User: My starting design is a 70-residue minibinder against Csm2, a CRISPR type III-A associated protein from a Candidatus Bathyarchaeota archaeon.

Target: MSPKKIDRRKHEIIVSPLLLNRVFQSILERRFTEAERRLEEIETKIREKNYDEFKRGFMQALKGMILMHRSNDRDTFLNNIDLKDTDALKKYYREFSKSAENRLHADYDRGYFLALAKYMSFILKRAKSKGALSGKN

Starting binder: SEAAIAFRFMVIEAAASKRMRLDELGEEEARSPVARRARRMIVELHRLKDTADPDLLREGRRRLRELRAL

Structure prediction before any mutation:
Amino acid sequence: MSPKKIDRRKHEIIVSPLLLNRVFQSILERRFTEAERRLEEIETKIREKNYDEFKRGFMQALKGMILMHRSNDRDTFLNNIDLKDTDALKKYYREFSKSAENRLHADYDRGYFLALAKYMSFILKRAKSKGALSGKN
Amino acid sequence: SEAAIAFRFMVIEAAASKRMRLDELGEEEARSPVARRARRMIVELHRLKDTADPDLLREGRRRLRELRAL
Repeated sequence: MSPKKIDRRKHEIIVSPLLLNRVFQSILERRFTEAERRLEEIETKIREKNYDEFKRGFMQALKGMILMHRSNDRDTFLNNIDLKDTDALKKYYREFSKSAENRLHADYDRGYFLALAKYMSFILKRAKSKGALSGKN
Repeated sequence: SEAAIAFRFMVIEAAASKRMRLDELGEEEARSPVARRARRMIVELHRLKDTADPDLLREGRRRLRELRAL
């Protein structure tokens, strides 16, 4: 790659999966003050290292998730998503993962999409562990 | 601001949702004027998604509602 233009993302978000999953769980349980507290903890750890655009986008997506769920905006897919519809969840996961890996996107956007992809993955795992194998789809 | 954060989130979400629906269209319908307009609106909204300007946020929210209706 041209060294004077762009370095490819080589450094991924280093955050405890447990801490991140606690944020997601708090959001789904509508404990938003707790989710915000956990998010601040994540931001502190991320800022201990180089805080780049990728990390900034990741954090903004997490903040956006809390804001959208708290608002109860019924026009968003997050407030209308069927947590048992694993086919829909998989489609969102693939779309966000693809966007997070797309080098044509700015680093901020890739970090943003990565956070969304991780949220979809969390919901998918939760749906499977609850025995939400409803239907043959 | 929270308004800017919310707007950006809604653009990313609406664009993803609409693009998935567009991808499910048959080849002929995918080339329709409505589908072309939807793709253009997605591009335009992405250009606005990082704004903090209140006037642009209001215009962007209006465009978001239009995209959702297509």

How does it sit on the target?

Advisor: Mostly through its first helix. Binder Phe9 lies among target Gly64, Met65, Met68, Leu78, Tyr112 and Leu116, while binder Glu13 hydrogen-bonds to the backbone of a target loop. Farther along, binder Met20 and Glu24 meet the target helix bearing Lys91. All structures here are predictions, and each effect on binding comes from a computed interface score rather than an experiment. Every round is compared with the baseline, the best design so far.

User: What does Glu13Ala do in the binder?

Advisor: It scores far below the baseline. Glu13 rests against target Phe77 and hydrogen-bonds to the backbone of Phe77 and Leu78. Alanine's methyl group cannot make those bonds, which may explain the loss, although the variant has no reliable placement to inspect.

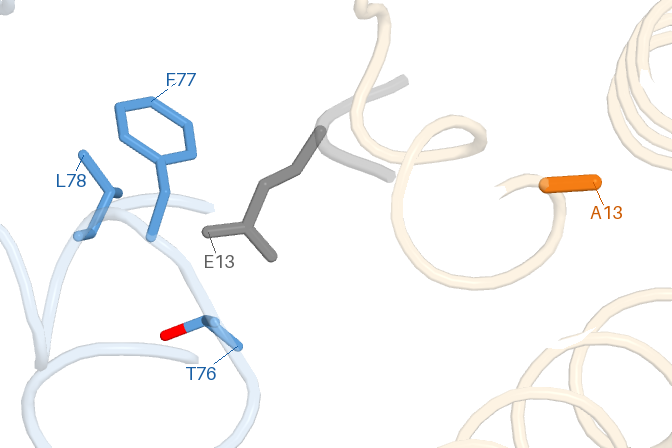
Glu13Ala overlaid on the baseline pose, with the old side chain gray, the new one orange, and target Thr76, Phe77 and Leu78 blue. In every panel, a dashed line is a polar contact in that particular model; the description keeps to bonds found in a majority of the models.

User: And Met10His/Glu13Thr/Ala16Phe?

Advisor: That combination is far inferior by the score. In the baseline, these first-helix positions touch target Met68, Phe77 and Phe96, respectively. The variant's binding mode is uncertain, and this round cannot apportion blame among the substitutions.

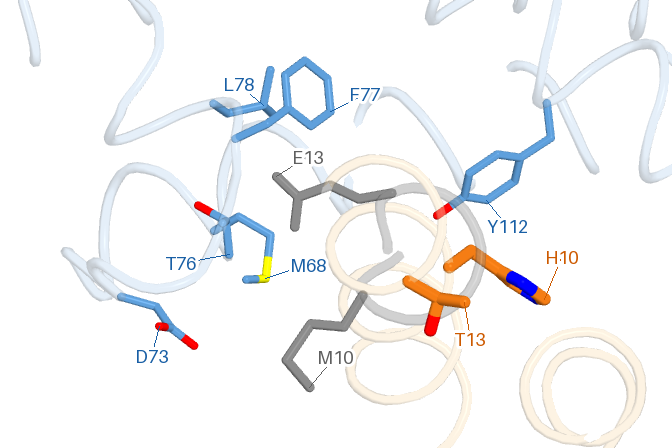
Met10His and Glu13Thr overlaid on the baseline pose near target Met68, Phe77 and Leu78.

User: How does Phe9Trp fare?

Advisor: It scores below the baseline. Phe9 occupies a largely hydrophobic pocket and also makes a backbone hydrogen bond to target Tyr112. The larger indole may be hard to accommodate in this design, but its contacts cannot be predicted reliably.

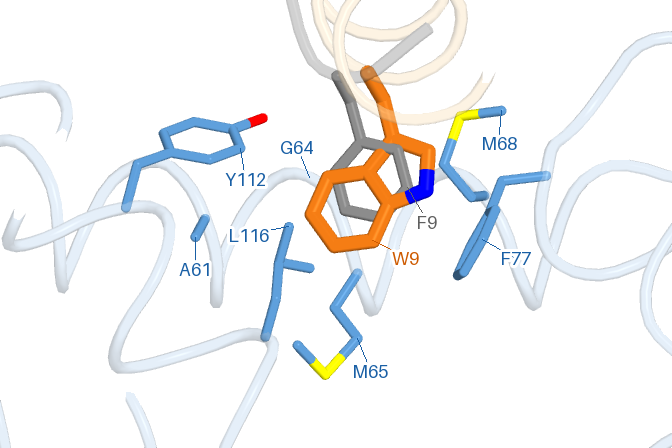
Phe9Trp among target Gly64, Met65, Met68, Tyr112 and Leu116.

User: What about Glu13Thr alone?

Advisor: It is computed to be strongly unfavorable. Threonine can hydrogen-bond, but probably cannot reach the target loop backbone as glutamate does. No dependable pose emerges. This substitution alone could account for the second round's loss, though that does not clear its companions.

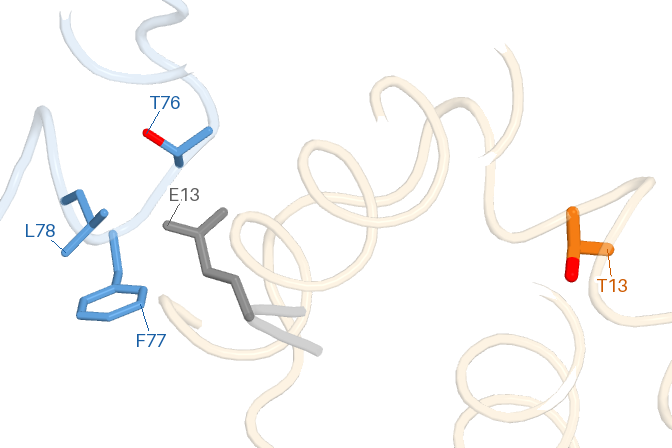
Glu13Thr overlaid on the baseline pose beside target Thr76, Phe77 and Leu78.

User: Glu13Pro?

Advisor: Proline scores far below the baseline. It lacks the carboxylate that engages the target loop, and it may also bend the binder's first helix. Both explanations are inferences, since the complex is not confidently modelled.

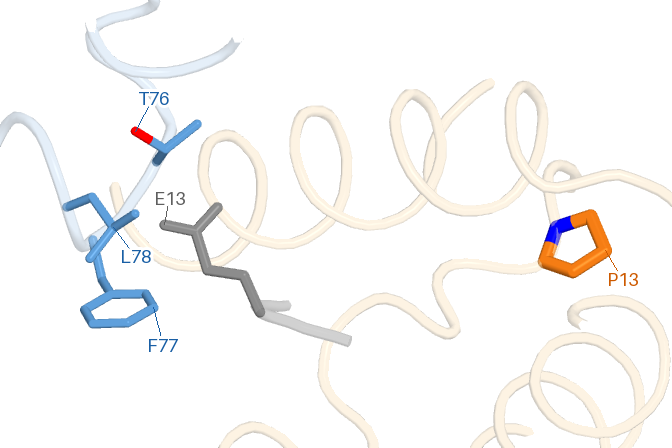
Glu13Pro overlaid on the baseline pose near target Thr76, Phe77 and Leu78.

User: What happens with Glu13Ile?

Advisor: By the score, it is far inferior. Isoleucine could in principle lie against target Phe77, but its side chain offers the loop backbone no hydrogen-bond partner. The prediction leaves its actual position unresolved.

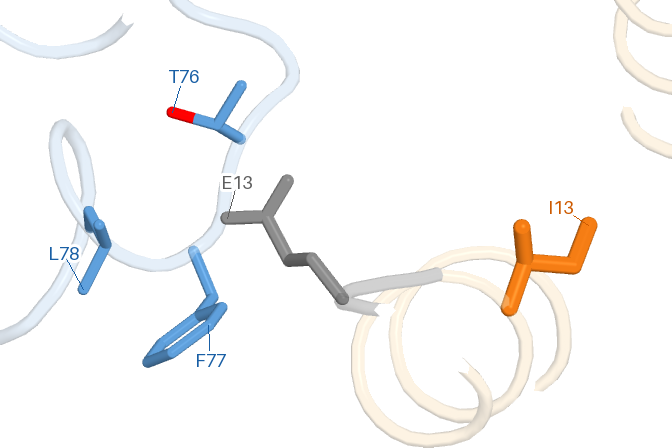
Glu13Ile overlaid on the baseline pose facing target Thr76, Phe77 and Leu78.

User: And Glu2Arg?

Advisor: This is computed to be highly unfavorable. Glu2, at the start of the first helix, touches target Leu67. Arginine reverses the charge and might be repelled by nearby target Arg70, but there is no trustworthy pose to confirm that.

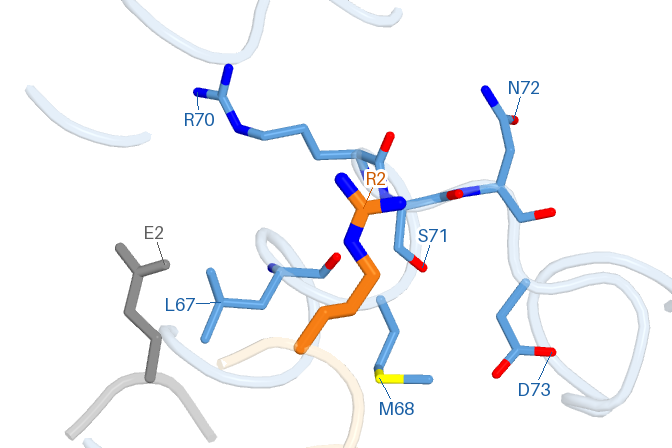
Glu2Arg overlaid on the baseline pose near target Leu67, Arg70 and Asp73.

User: How does Glu13Asn compare?

Advisor: It scores below the baseline, though less severely than the other replacements for Glu13. Its amide might preserve some hydrogen bonding to the target loop despite being shorter and neutral. Its placement is too uncertain to tell.

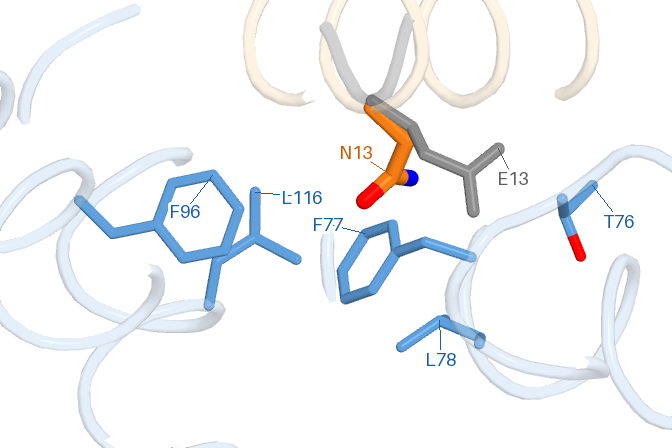
Glu13Asn overlaid on the baseline pose near target Phe77, Leu78 and Phe96.

User: What does Phe9Ala do?

Advisor: It is far inferior by the score. Removing the ring presumably empties the pocket lined by target Met65, Met68, Tyr112 and Leu116, and the binder no longer has a well-defined predicted position.

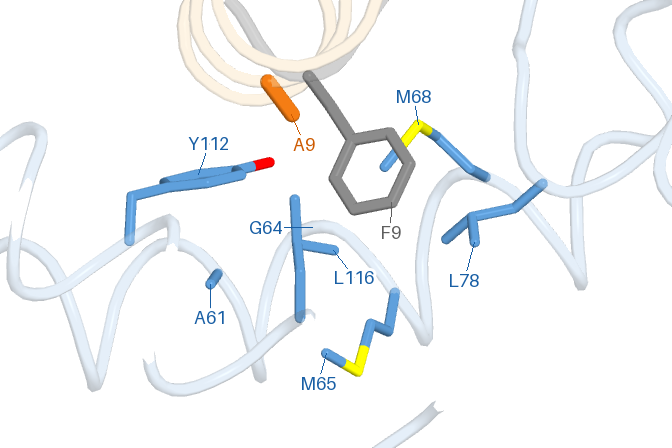
Phe9Ala among target Met65, Met68, Leu78, Tyr112 and Leu116.

User: And Phe9Tyr?

Advisor: Tyrosine is computed to be unfavorable, though less so than alanine. It retains the ring but adds a hydroxyl, which may be costly to bury in that pocket. Its contacts remain uncertain, and the starting design is still the baseline.

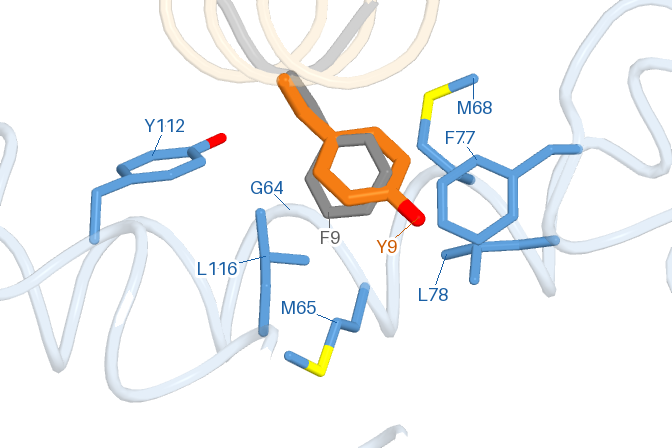
Phe9Tyr overlaid on the baseline pose among target Met65, Met68 and Tyr112.

User: What about Met20Ile?

Advisor: It scores far above the baseline and is carried forward. Both side chains lie against target Lys91, Tyr92 and Glu95, so the contacts alone do not explain the gain. Branched, less flexible isoleucine may fit more snugly against the tyrosine ring and the nonpolar stems of its charged neighbors.

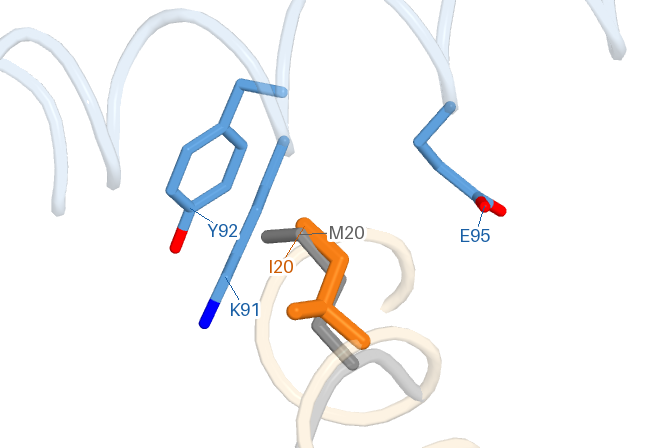
Met20Ile beside target Lys91, Tyr92 and Glu95.

User: How does Glu2Lys do on that baseline?

Advisor: It is inferior by the score. Lysine touches target Leu67 just as glutamate does. Since arginine also loses here, positive charge is a plausible cause, perhaps through proximity to target Arg70.

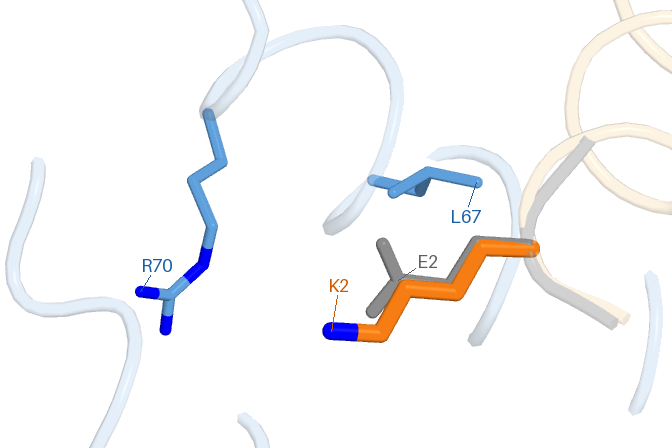
Glu2Lys beside target Leu67 and Arg70.

User: And Phe9Trp/Met10His/Glu13Thr?

Advisor: Together they score far below the baseline. Beforehand, binder Phe9 fills the pocket, Met10 touches target Met68 and Thr76, and binder Glu13 bonds to the loop backbone. Afterward the complex cannot be modelled with confidence, so no particular contact can be blamed.

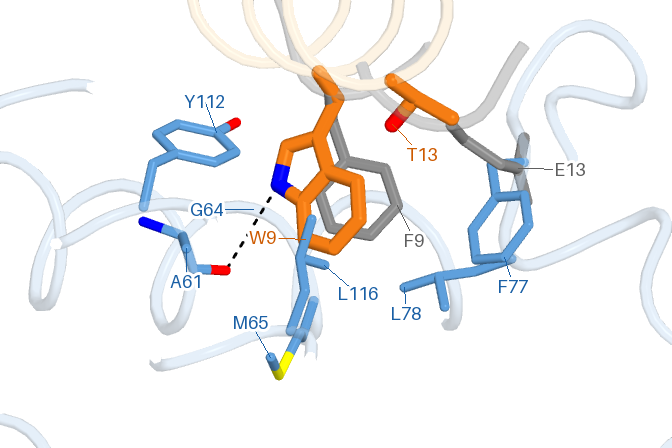
Phe9Trp and Glu13Thr near target Met65, Phe77, Leu78 and Tyr112.

User: What does Ala16Phe do by itself?

Advisor: It is computed to be strongly unfavorable. Ala16 tucks against target Tyr92 and Phe96, whereas phenylalanine meets Glu95 and Phe96. Neighboring binder Ser17 loses both its hydrogen bond and its packing with target Tyr92, suggesting that the bulky ring disrupts a close fit between helices.

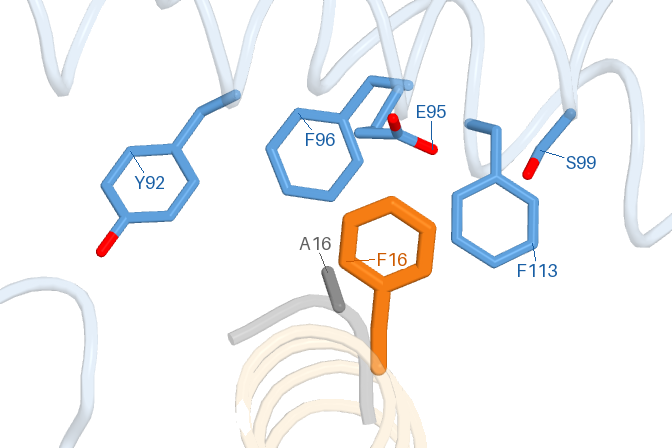
Ala16Phe near target Tyr92, Glu95 and Phe96.

User: And Met10His by itself?

Advisor: It is superior by the score and joins Ile20 in the baseline. Histidine keeps methionine's contacts with target Met68 and Thr76, adds Asp73 and Asp75, and hydrogen-bonds to Asp73. A polar ring plausibly suits this acidic loop. Elsewhere, binder Arg8 gains a hydrogen bond to target Gln60 and binder Asp23 a salt bridge to target Lys98, while binder Arg61 loses its bridge to target Asp73. The benefit may therefore not be purely local.

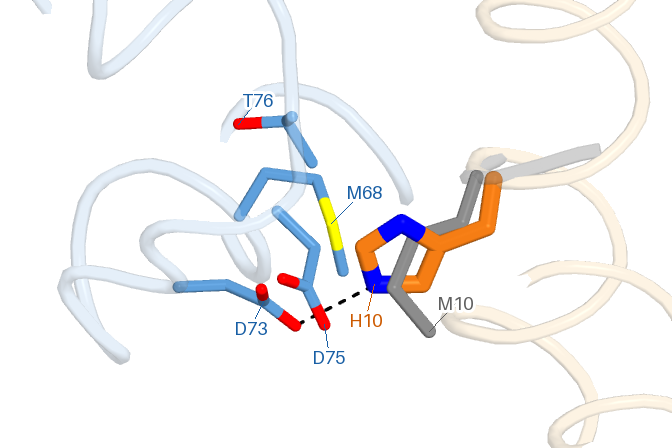
Met10His beside target Met68, Asp73, Asp75 and Thr76.

User: What about Ile5Ala/Phe9Trp/Glu13Thr?

Advisor: This scores above the baseline, and all three are kept. Binder Ala5 only grazes target Leu67, where isoleucine packed. Binder Trp9 meets the same pocket residues as phenylalanine. Binder Thr13 still touches target Phe77, but gives up the backbone hydrogen bond and the Thr76 contact. Binder Arg8 also loses its bond to target Gln60, and binder Arg68 its salt bridge to target Asp75.

This design differs from the far inferior Phe9Trp/Met10His/Glu13Thr variant only by Ile5Ala, so that substitution makes the difference in this setting. Perhaps a smaller side chain lets the helix settle to accommodate Trp9 and Thr13, although the contacts do not establish that.

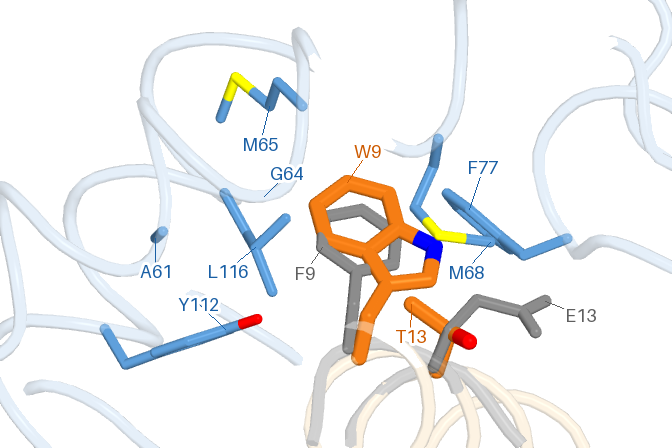
Phe9Trp and Glu13Thr near target Met65, Met68, Phe77 and Tyr112.

User: Which design is best overall?

Advisor: The one carrying Ile5Ala/Phe9Trp/Met10His/Glu13Thr/Met20Ile. It scores far above the start, and its interface is confidently predicted.

Final binder: SEAAAAFRWHVITAAASKRIRLDELGEEEARSPVARRARRMIVELHRLKDTADPDLLREGRRRLRELRAL

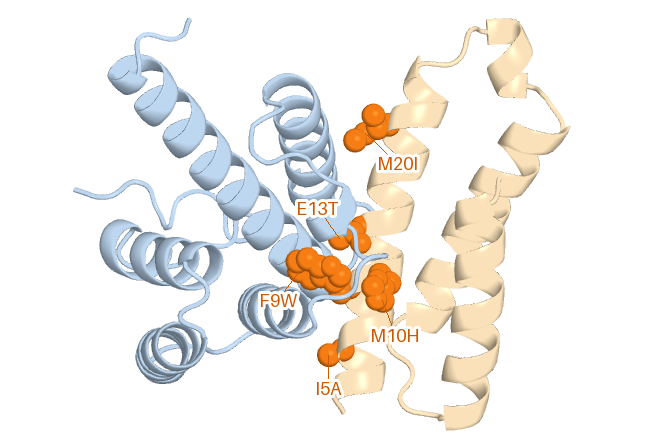
The whole final complex, with the target pale blue, the binder pale orange and side chains that differ from the start as orange spheres.

User: What does this target want from a binder?

Advisor: The predictions favor a helix with an aromatic residue at binder position 9, filling the pocket around target Met65, Met68 and Tyr112, and isoleucine at 20 against target Lys91, Tyr92 and Glu95. They favor a small residue at 16, leaving binder Ser17 able to bond to target Tyr92. Histidine is preferred at 10, although its bond to target Asp73 is absent from the final model.

Around these positions, binder Arg8 and Ile12 lie against target aromatic rings, and binder Asp23, Glu24 and Lys49 form modelled salt bridges with target Lys98, Lys91 and Asp109, respectively. No substitution tests their importance.

Positions 5, 9 and 13 are best considered together. With Ile5, the predictions favor Phe9 and a Glu13 that reaches the target loop backbone. Trp9 and Thr13 each lose alone, and score well only in the design that also has Ala5. The predictions argue against positive charge at 2, alanine or tyrosine at 9, a bulky ring at 16, and replacing Glu13 on its own.